Substitutions in an antibody Fv modelled against ribosomal protein bS20

The starting design was an antibody Fv that lay across a helical, strongly basic face of small ribosomal subunit protein bS20 from a Nitrospirota bacterium. All structures and effects on binding were computed, not measured.

Target sequence: MAQKKLKRSISGLKRIRQSKKHNLVNTAVKSEIKTLVKKLNSAITTGVKEDIHSSLLKATRALSKASSSGVLHKNTSSRKISRISKSAHKVLSS

Starting design: VH: QVQLVQSGAEVKKPGSSVKVSCKASGGSFSRYSISWVRQAPGQGLEWMGGIDLLQDEINYAQKFQGRVTITADESTSTAYMELSSLRSEDTAVYYCARSKMYFTQITIDVWGKGTTVTVSS VL: QSVLTQPPSVSAAPGQKVTISCSGSSSNFADSDVSWYQQLPGTAPKLLIYDNKERESGIPDRFSGSKSGTSATLGITGLQTGDEADYYCGTTEDDDDARMVFGGGTKLTVL

The predicted pose of the binder on its target:
């Protein structure tokens, strides 16, 4: 009883710390993705095609990595990649 | 400067449909994201759905799925919202609104003046 | 998650400061950006704040925004009688950013 109660208490505290660490990492990854997509959208606005291509690749890689690491669901990542690709290519093809 | 000009007030009977138009002037309509937002008398804002012409997407709020149809005609720079099976609780002001271009989340920066739709039995 | 909670009303005297809170109950909210809208009586809404803290062009700097993981806040300093309005927060309804939701609105009275 006492050892089991102590283990549950220590295990509970460890899980709280690990959960906070995972949330911070996920938030940082999502914040980086937001930054990369905003940079792409700025490039789309200015219309410089080389910057659009470079920014699209960086944002796509970050979204793909977030999916494979479990930060984003695969369907969410795929939909977001499709959206930014459509936005970029409409400007690139005009 | 972008302006959104909406069609005039409508009085409708329950069970009918209404189609509100929203003509955009200024800017590149083919790259717009147009939302439809309604406000019942004395109530808050309610997002109904939108069409993103840059991304070729149409999305509806779950509450309105199946009753609302959003379309656009790029040759006239006009968006449309049609609401079917009208009820008295659909009495509201209906706004068309443009989202900031190239944002990932919908962030409305231009509002039409609204179209009053009254549904009376 | 379809509900953003705002206080129904706030009030303060001219020259004072108020804050208006906006909170969501979902994990979506923590990862989403908040926008704020002012609706003066009898008019269409207008954008005040986007991306949690960025002022729209033409909005005076006495309007400010901030967001923590569970709530967003609109701050208004130097209150004027012309600030009497309804204030709405808005954000994404889901994690794929396809849909929007508004808070219930906060009526600001300047006494």
């Amino acid at each position: 009883m006492a050892q089991k109660k102590l283990k549950r208490s220590i295990s509970g505290l460890k899980r709280i710390r690990q959960s906070k660490k995972h949330n911070l990492v996920n938030t940082a990854v999502k914040s980086e993705i937001k930054t990369l997509v905003k940079k792409l959208n700025s490039a789309i606005t200015t219309g410089v095609k080389e910057d659009i291509h470079s920014s699209l690749l960086k944002a796509t890689r970050a979204l793909s990595k977030a999916s494979s690491s479990g930060v984003l669901h695969k369907n969410t990542s795929s939909r977001k990649i499709s959206r930014i690709s459509k936005s970029a290519h409409k400007v690139l093809s005009s | 400067q972008v302006q959104l000009v909406q069609s005039g007030a409508e009085v409708k009977k329950p069970g009918s449909s209404v189609k509100v138009s929203c003509k955009a002037s200024g800017g590149s309509f083919s790259r717009y994201s147009i939302s439809w937002v309604r406000q019942a008398p004395g109530q808050g804002l309610e997002w109904m759905g939108g069409i993103d012409l840059l991304q070729d997407e149409i999305n509806y709020a779950q509450k309105f799925q199946g009753r609302v149809t959003i379309t656009a005609d790029e040759s006239t720079s006009t968006a449309y919202m049609e609401l079917s099976s009208l009820r008295s609780e659909d009495t509201a002001v209906y706004y068309c609104a443009r989202s900031k271009m190239y944002f990932t989340q919908i962030t409305i920066d231009v509002w039409g003046k609204g179209t009053t739709v009254t549904v009376s039995s | 998650q379809s509900v953003l909670t705002q206080p129904p009303s706030v009030s303060a005297a001219p020259g004072q400061k108020v804050t208006i809170s906006c909170s969501g109950s979902s994990s979506n909210f923590a990862d989403s950006d908040v926008s704020w809208y002012q609706q003066l009586p009898g008019t269409a809404p207008k954008l005040l704040i986007y991306d949690n803290k960025e002022r729209e062009s033409g909005i005076p700097d006495r309007f400010s925004g901030s967001k923590s993981g569970t709530s967003a806040t609109l701050g208004i300093t130097g209150l004027q009688t012309g600030d009497e309005a309804d204030y709405y927060c808005g954000t994404t309804e889901d994690d794929d950013d396809a849909r929007m939701v508004f808070g219930g609105g906060t009526k600001l009275t300047v006494l």

Heavy- and light-chain residues are prefixed H: and L: and numbered sequentially along each chain, while unprefixed residues belong to the target. At the start, CDR-H2 rested on Arg83, Ser87 and Lys90, and CDR-H3 on Val37, Asn41 and Ile44. Light-chain aspartates paired with Lys30, Lys34, Lys38, Arg79 and Lys80.

The first candidate, H:Leu54Tyr/H:Glu57Phe/H:Phe103Ile, was predicted to be unfavorable. H:Tyr54 kept the leucine's packing on Ser87 and Lys90 and added hydrogen bonds, while position H:103 still only grazed Asn41. H:Phe57 lay against Arg83 but could not form the glutamate's salt bridge, a plausible source of the decline.

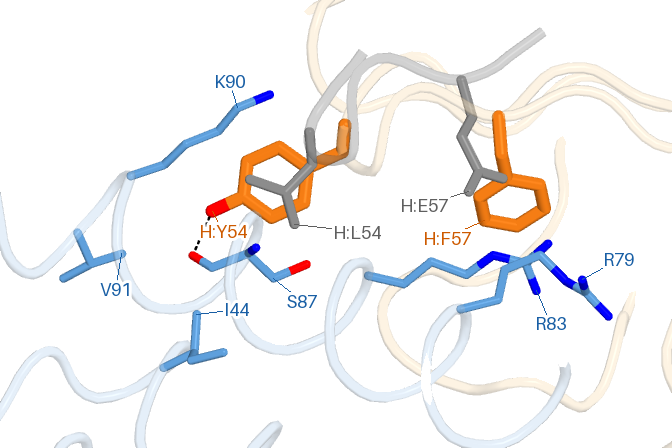
H:Leu54Tyr and H:Glu57Phe near Arg83, Ser87 and Lys90, with old side chains gray, new ones orange and target residues blue. Here and below, any dashes link polar atoms that lie close in one sampled model; the description keeps to bonds found in a majority of the models.

The H:Leu54Pro/H:Thr104Ile/L:Asp96Phe variant was expected to bind far more weakly than the running best. It could not be placed reliably, so its contacts are unknown. Removing the charge that paired L:Asp96 with Arg79, or constraining CDR-H2 with proline, may have contributed.

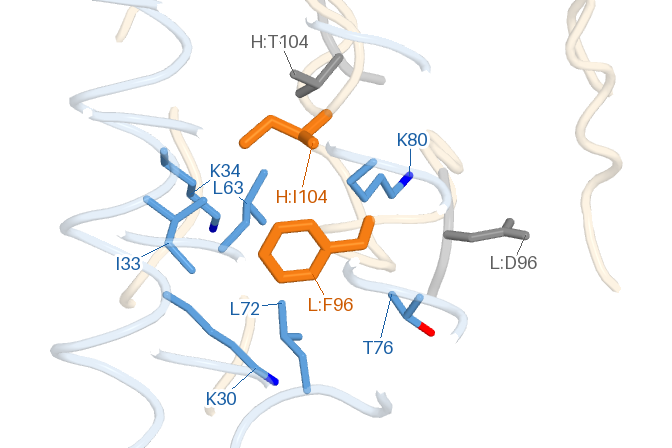
L:Asp96Phe and H:Thr104Ile, with target residues including Lys30, Lys34, Thr76 and Lys80.

Taken as a set, H:Gln55Thr/H:Tyr102Trp/H:Thr104Ile appeared to favor binding in the prediction, and it became the running best. H:Thr55 and H:Ile104 preserved packing on Arg83 and Val37, respectively. H:Trp102 stayed on Ile44 but gave up the tyrosine's contacts with Asn41, and neighboring H:Phe103 settled against Arg83. A better nonpolar fit of CDR-H3 may explain the gain, though no substitution can be credited individually.

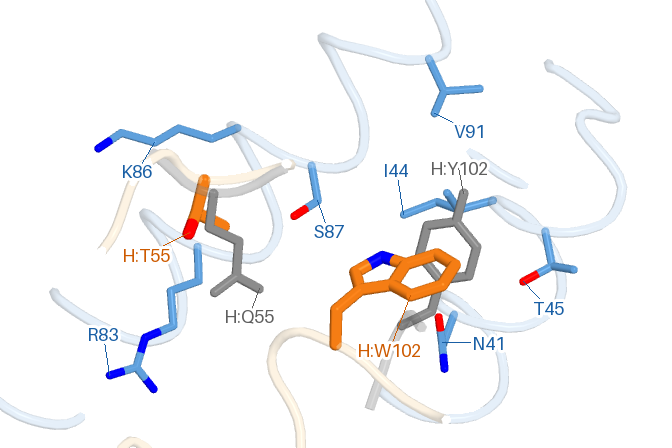
H:Gln55Thr and H:Tyr102Trp with Asn41, Ile44, Arg83 and Ser87.

The complex with H:Arg31Leu/H:Glu57Tyr/L:Asp96Gln was predicted to be much less tight than the running best. H:Leu31 largely lost the arginine's packing on Val91. The neutral H:Tyr57 and L:Gln96 still touched the target but gave up salt bridges to Arg83 and, for L:96, Arg79. Other light-chain aspartates found new partners, apparently without making up the loss.

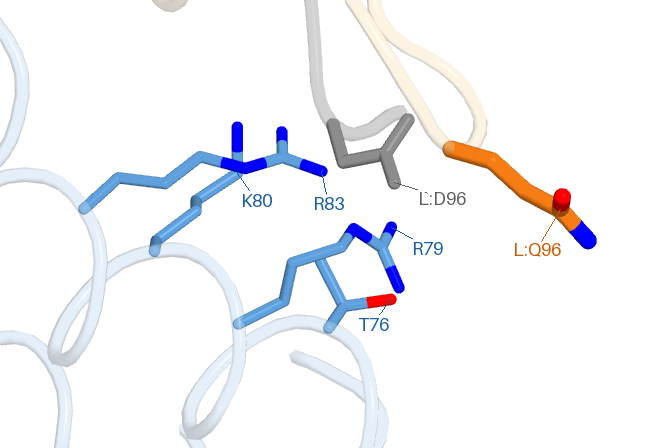
L:Asp96Gln beside Thr76, Arg79, Lys80 and Arg83.

For H:Glu57Tyr/L:Asp51Asn/L:Asp95Leu, the computed effect was strongly unfavorable. No dependable pose emerged. The candidate removed three negative charges facing a basic surface, including the partners of Arg83 (H:Glu57) and Lys38 (L:Asp51), which probably reduced electrostatic attraction.

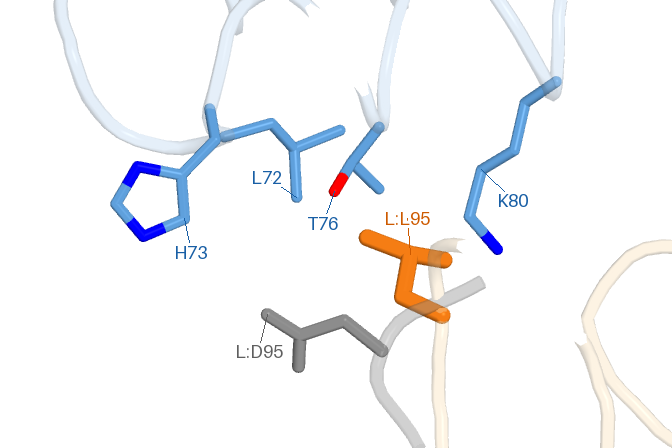
L:Asp95Leu, laid onto the earlier design's pose, near Leu72, His73, Thr76 and Lys80.

The L:Ala98Glu variant was expected to show weaker binding than the running best. The alanine had hardly reached Arg83, whereas the glutamate formed a salt bridge with it, and L:Asp96 lost its backbone hydrogen bond to that arginine. Arg83 already had two acidic partners, so a third may have crowded the site more than it helped.

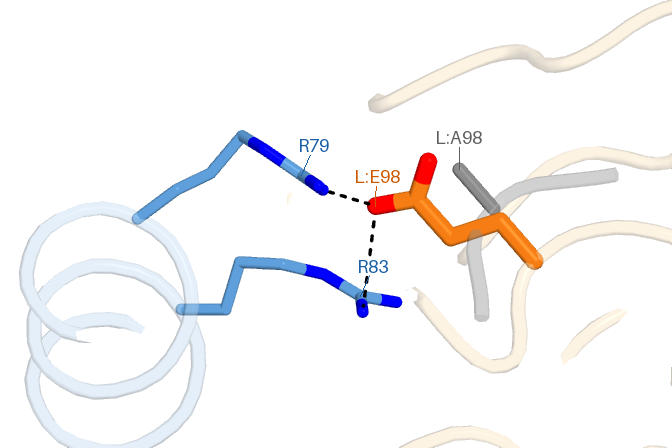
L:Ala98Glu beside Arg79 and Arg83.

Together, H:Ser30Thr/H:Glu57Gly/L:Asp95Glu appeared to disfavor modelled binding heavily. H:Thr30 lost a marginal contact with Lys90, and L:Glu95 remained at the fringe of Thr76 and Lys80. The clearest change was at H:57, where glycine offered Arg83 neither charge nor packing and may also have loosened the loop.

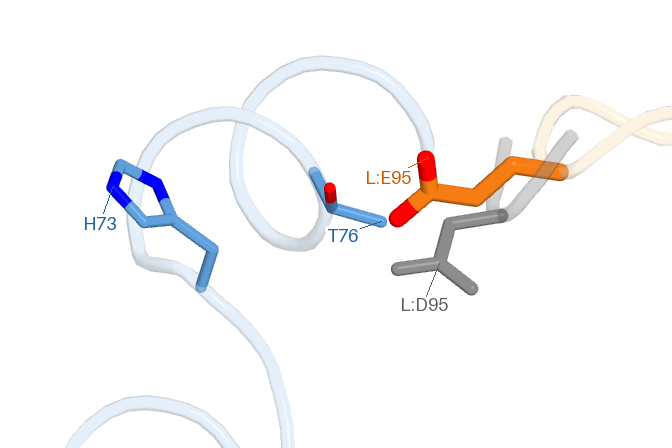
L:Asp95Glu near His73 and Thr76.

The H:Leu53Gln/H:Phe103His/L:Asp33Glu complex was computed to be less tight than the running best. H:Phe103 had bridged two target helices, packing on Val37, Asn41, Arg83, Ile84 and Ser87. The smaller, more polar histidine made only glancing contacts, suggesting a poorer fit to this partly nonpolar patch. H:Gln53 also lost a backbone hydrogen bond to Lys90, and L:Glu33 paired with Lys38 but no longer with Lys34.

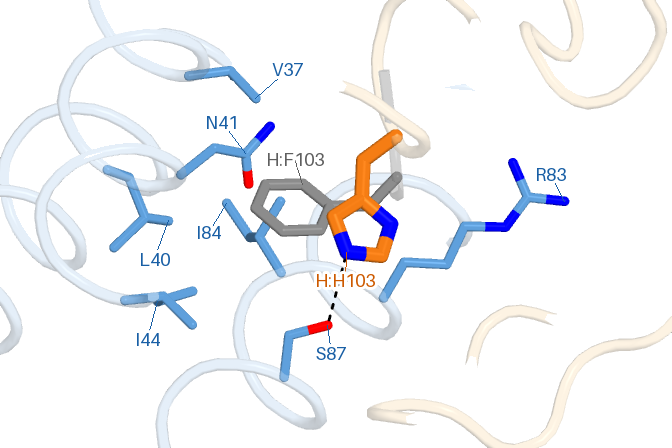
H:Phe103His among Val37, Asn41, Arg83, Ile84 and Ser87.

H:Asn59Asp/L:Asp51Thr/L:Asp95Asn had a markedly unfavorable predicted effect. Position H:59, previously out of contact, gained salt bridges to Arg79 and Arg83. However, L:Thr51 lost the bridge to Lys38, L:Asn95 drew away from Lys80, and the heavy chain shed contacts with Arg83, Lys90 and Val91. New ion pairs in one place apparently did not offset losses across the interface.

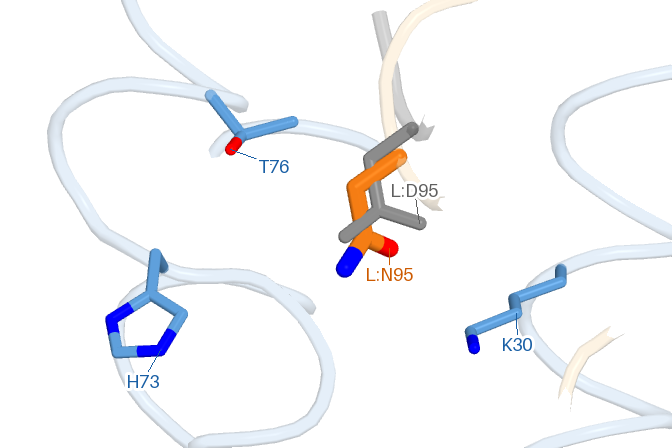
L:Asp95Asn with Lys30, His73 and Thr76.

The H:Asp52Tyr/H:Met101Asn/L:Asp33Trp variant was expected to bind more strongly than the running best, and replaced it. H:Asp52 had made no stable contact, whereas the tyrosine packed on Ser87 and hydrogen-bonded to it. L:Trp33 exchanged salt bridges with Lys34 and Lys38 for packing on Lys34, whose aliphatic stem can support an aromatic ring. H:Asn101, like the methionine, only brushed Asn41. The new aromatic contacts may have outweighed the lost ion pairs and a few lost heavy-chain contacts.

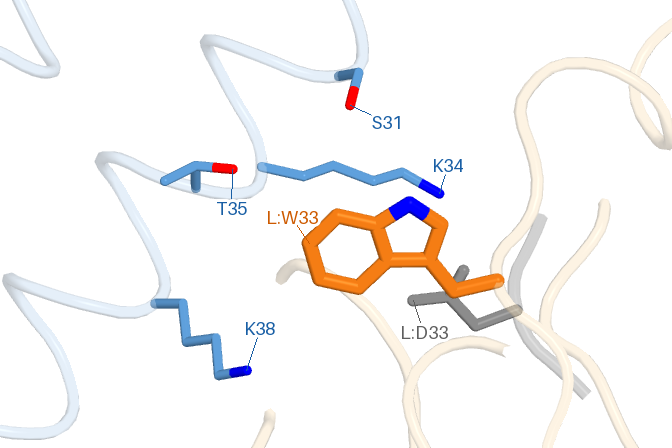
L:Asp33Trp beside Ser31, Lys34, Thr35 and Lys38.

In combination, H:Leu54Asn/L:Asp31Trp/L:Ser32Trp appeared to disfavor predicted binding strongly. H:Asn54 traded packing on Ser87, Lys90 and Val91 for a hydrogen bond to Ser87, and H:Tyr52 lost its own bond to that serine. L:Trp31 packed on Lys30 but forfeited the aspartate's salt bridge there and its hydrogen bonds to Thr27 and Lys34. L:Trp32 added little. Both ends of the interface thus lost likely anchors.

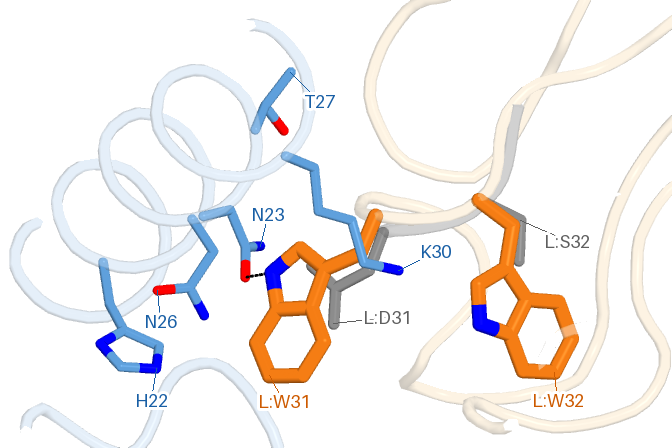
L:Asp31Trp and L:Ser32Trp near Asn26, Thr27 and Lys30, with the old binder laid onto the new pose.

The H:Lys100Arg complex was predicted to be about as tight as the running best, which was kept. Both side chains are positive and both made only marginal contact with Asn41. A salt bridge appeared between L:Asp97 and Lys34 without evident benefit.

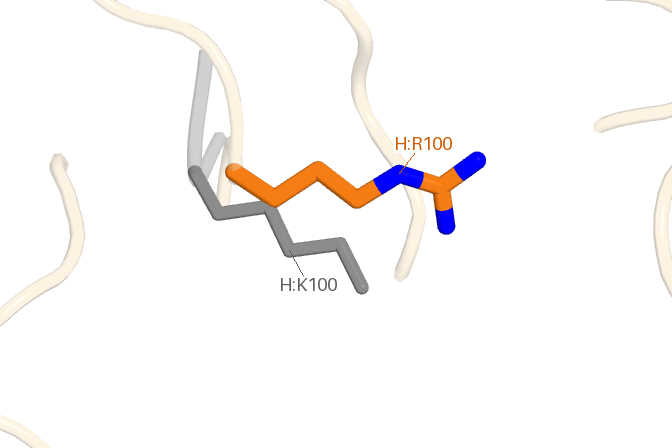
H:Lys100Arg, with no target residue close enough to be drawn.

The reversion H:Ile104Thr had essentially no computed effect, and the isoleucine was retained. Threonine kept the packing on Val37 but not on Lys34 or Lys38, and the backbone hydrogen bonds from L:Asp31 to Lys34 and L:Asp96 to Arg83 lapsed. Either β-branched residue seemed adequate here, so the isoleucine was probably not the main source of the third candidate's gain.

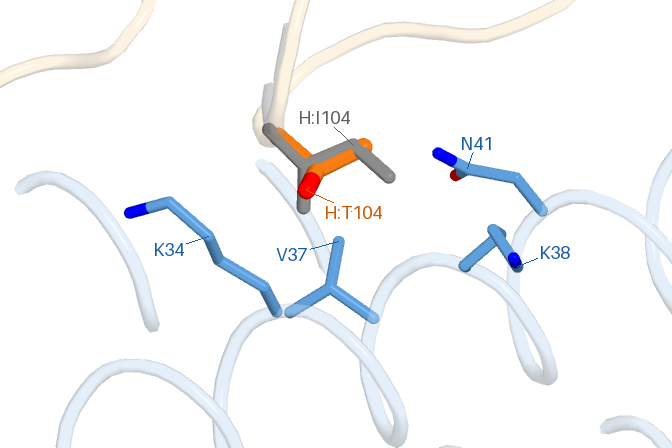
H:Ile104Thr beside Lys34, Val37, Lys38 and Asn41.

The H:Gln105Ser variant was expected to show stronger binding and became the running best. The glutamine had grazed Lys34, and the serine made no lasting target contact. Nearby, H:Asn101 gained a hydrogen bond to Asn41, H:Ile104 a backbone hydrogen bond to Lys34, and L:Asp97 a salt bridge to Lys34. The benefit was probably indirect, with the smaller side chain letting CDR-H3 settle against the helix.

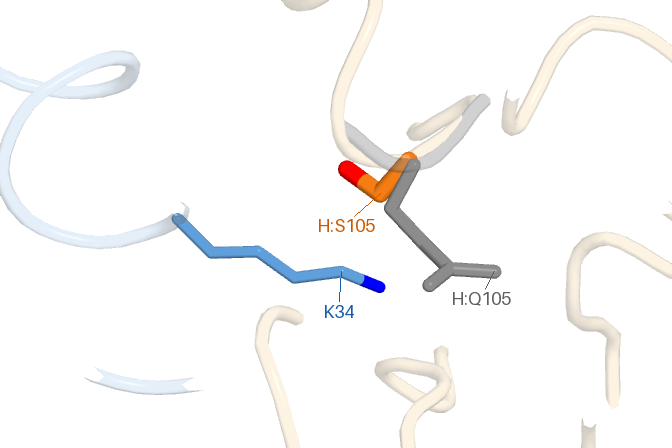
H:Gln105Ser near Lys34.

Taken together, H:Arg31Lys/L:Glu54Phe/L:Ala98Met appeared to disfavor binding in the prediction. H:Lys31 kept the arginine's hydrogen bond to the Ile44 backbone but packed on Thr45 instead of Val91, and H:Asn101 lost its bond to Asn41. L:Phe54 and L:Met98 remained peripheral to Lys38 and Arg83, respectively, so their nonpolar bulk seemingly bought nothing, while a negative charge was lost.

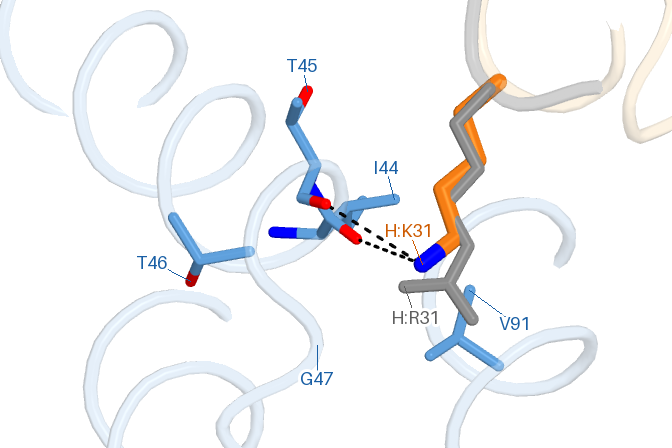
H:Arg31Lys with Ile44, Thr45 and Val91.

The complex with H:Thr55Ser/L:Asp97Asn/L:Ala98Leu was computed to be less tight than the running best. Lacking the threonine's methyl group, H:Ser55 lost its packing on Lys86 and Ser87, while H:Tyr52 left Ser87 and H:Leu54 left Val91. L:Asn97 lost the salt bridge to Lys34. New contacts, including L:Leu98 on Arg83 and H:Asp56 with Lys86, apparently did not compensate.

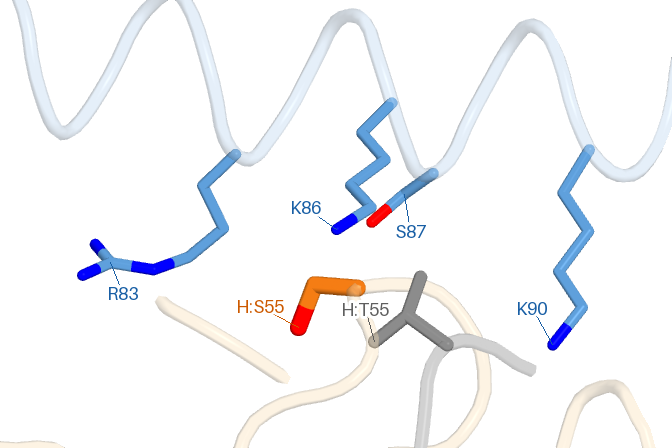
H:Thr55Ser beside Arg83, Lys86, Ser87 and Lys90.

The best design overall was the fourteenth candidate, which carried H:Asp52Tyr/H:Gln55Thr/H:Met101Asn/H:Tyr102Trp/H:Thr104Ile/H:Gln105Ser/L:Asp33Trp. Its interface was modelled with confidence, and its predicted binding was far better than that of the start.

Final design: VH: QVQLVQSGAEVKKPGSSVKVSCKASGGSFSRYSISWVRQAPGQGLEWMGGIYLLTDEINYAQKFQGRVTITADESTSTAYMELSSLRSEDTAVYYCARSKNWFISITIDVWGKGTTVTVSS VL: QSVLTQPPSVSAAPGQKVTISCSGSSSNFADSWVSWYQQLPGTAPKLLIYDNKERESGIPDRFSGSKSGTSATLGITGLQTGDEADYYCGTTEDDDDARMVFGGGTKLTVL

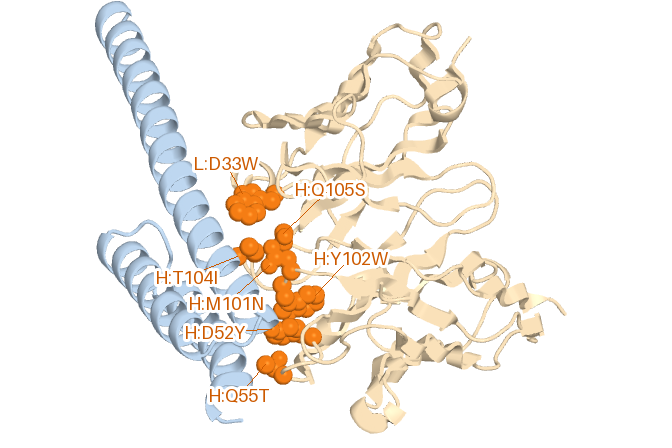
The whole final complex, with the target pale blue, the binder pale orange and side chains that differ from the start as orange spheres.

On this target, the predictions favored a packed center bordered by well-placed acids. The preferred packing residues were an aromatic H:Phe103 against Arg83, Ile84 and Ser87, and H:Tyr52, H:Leu54 and H:Thr55 along Lys86 to Val91, with H:Arg31 reaching Ile44 and Val91. H:Asn101 and the backbone of H:Trp102 hydrogen-bonded to Asn41, and L:Trp33 covered Lys34 and Lys38. Isoleucine or threonine suited H:104 over Val37, and serine was preferred to glutamine at H:105. The favored ion pairs were H:Glu57 with Arg83, L:Asp96 with Arg79, L:Asp31 with Lys30, L:Asp51 with Lys38 and L:Asp97 with Lys34. The predictions argued against removing these acids, replacing L:Asp95, putting polar residues at H:54 or H:103, enlarging L:Ala98, or adding further acids around Arg83. Most of these preferences were inferred from combined substitutions and are less certain than the single-substitution results for L:Ala98Glu, H:Ile104Thr and H:Gln105Ser.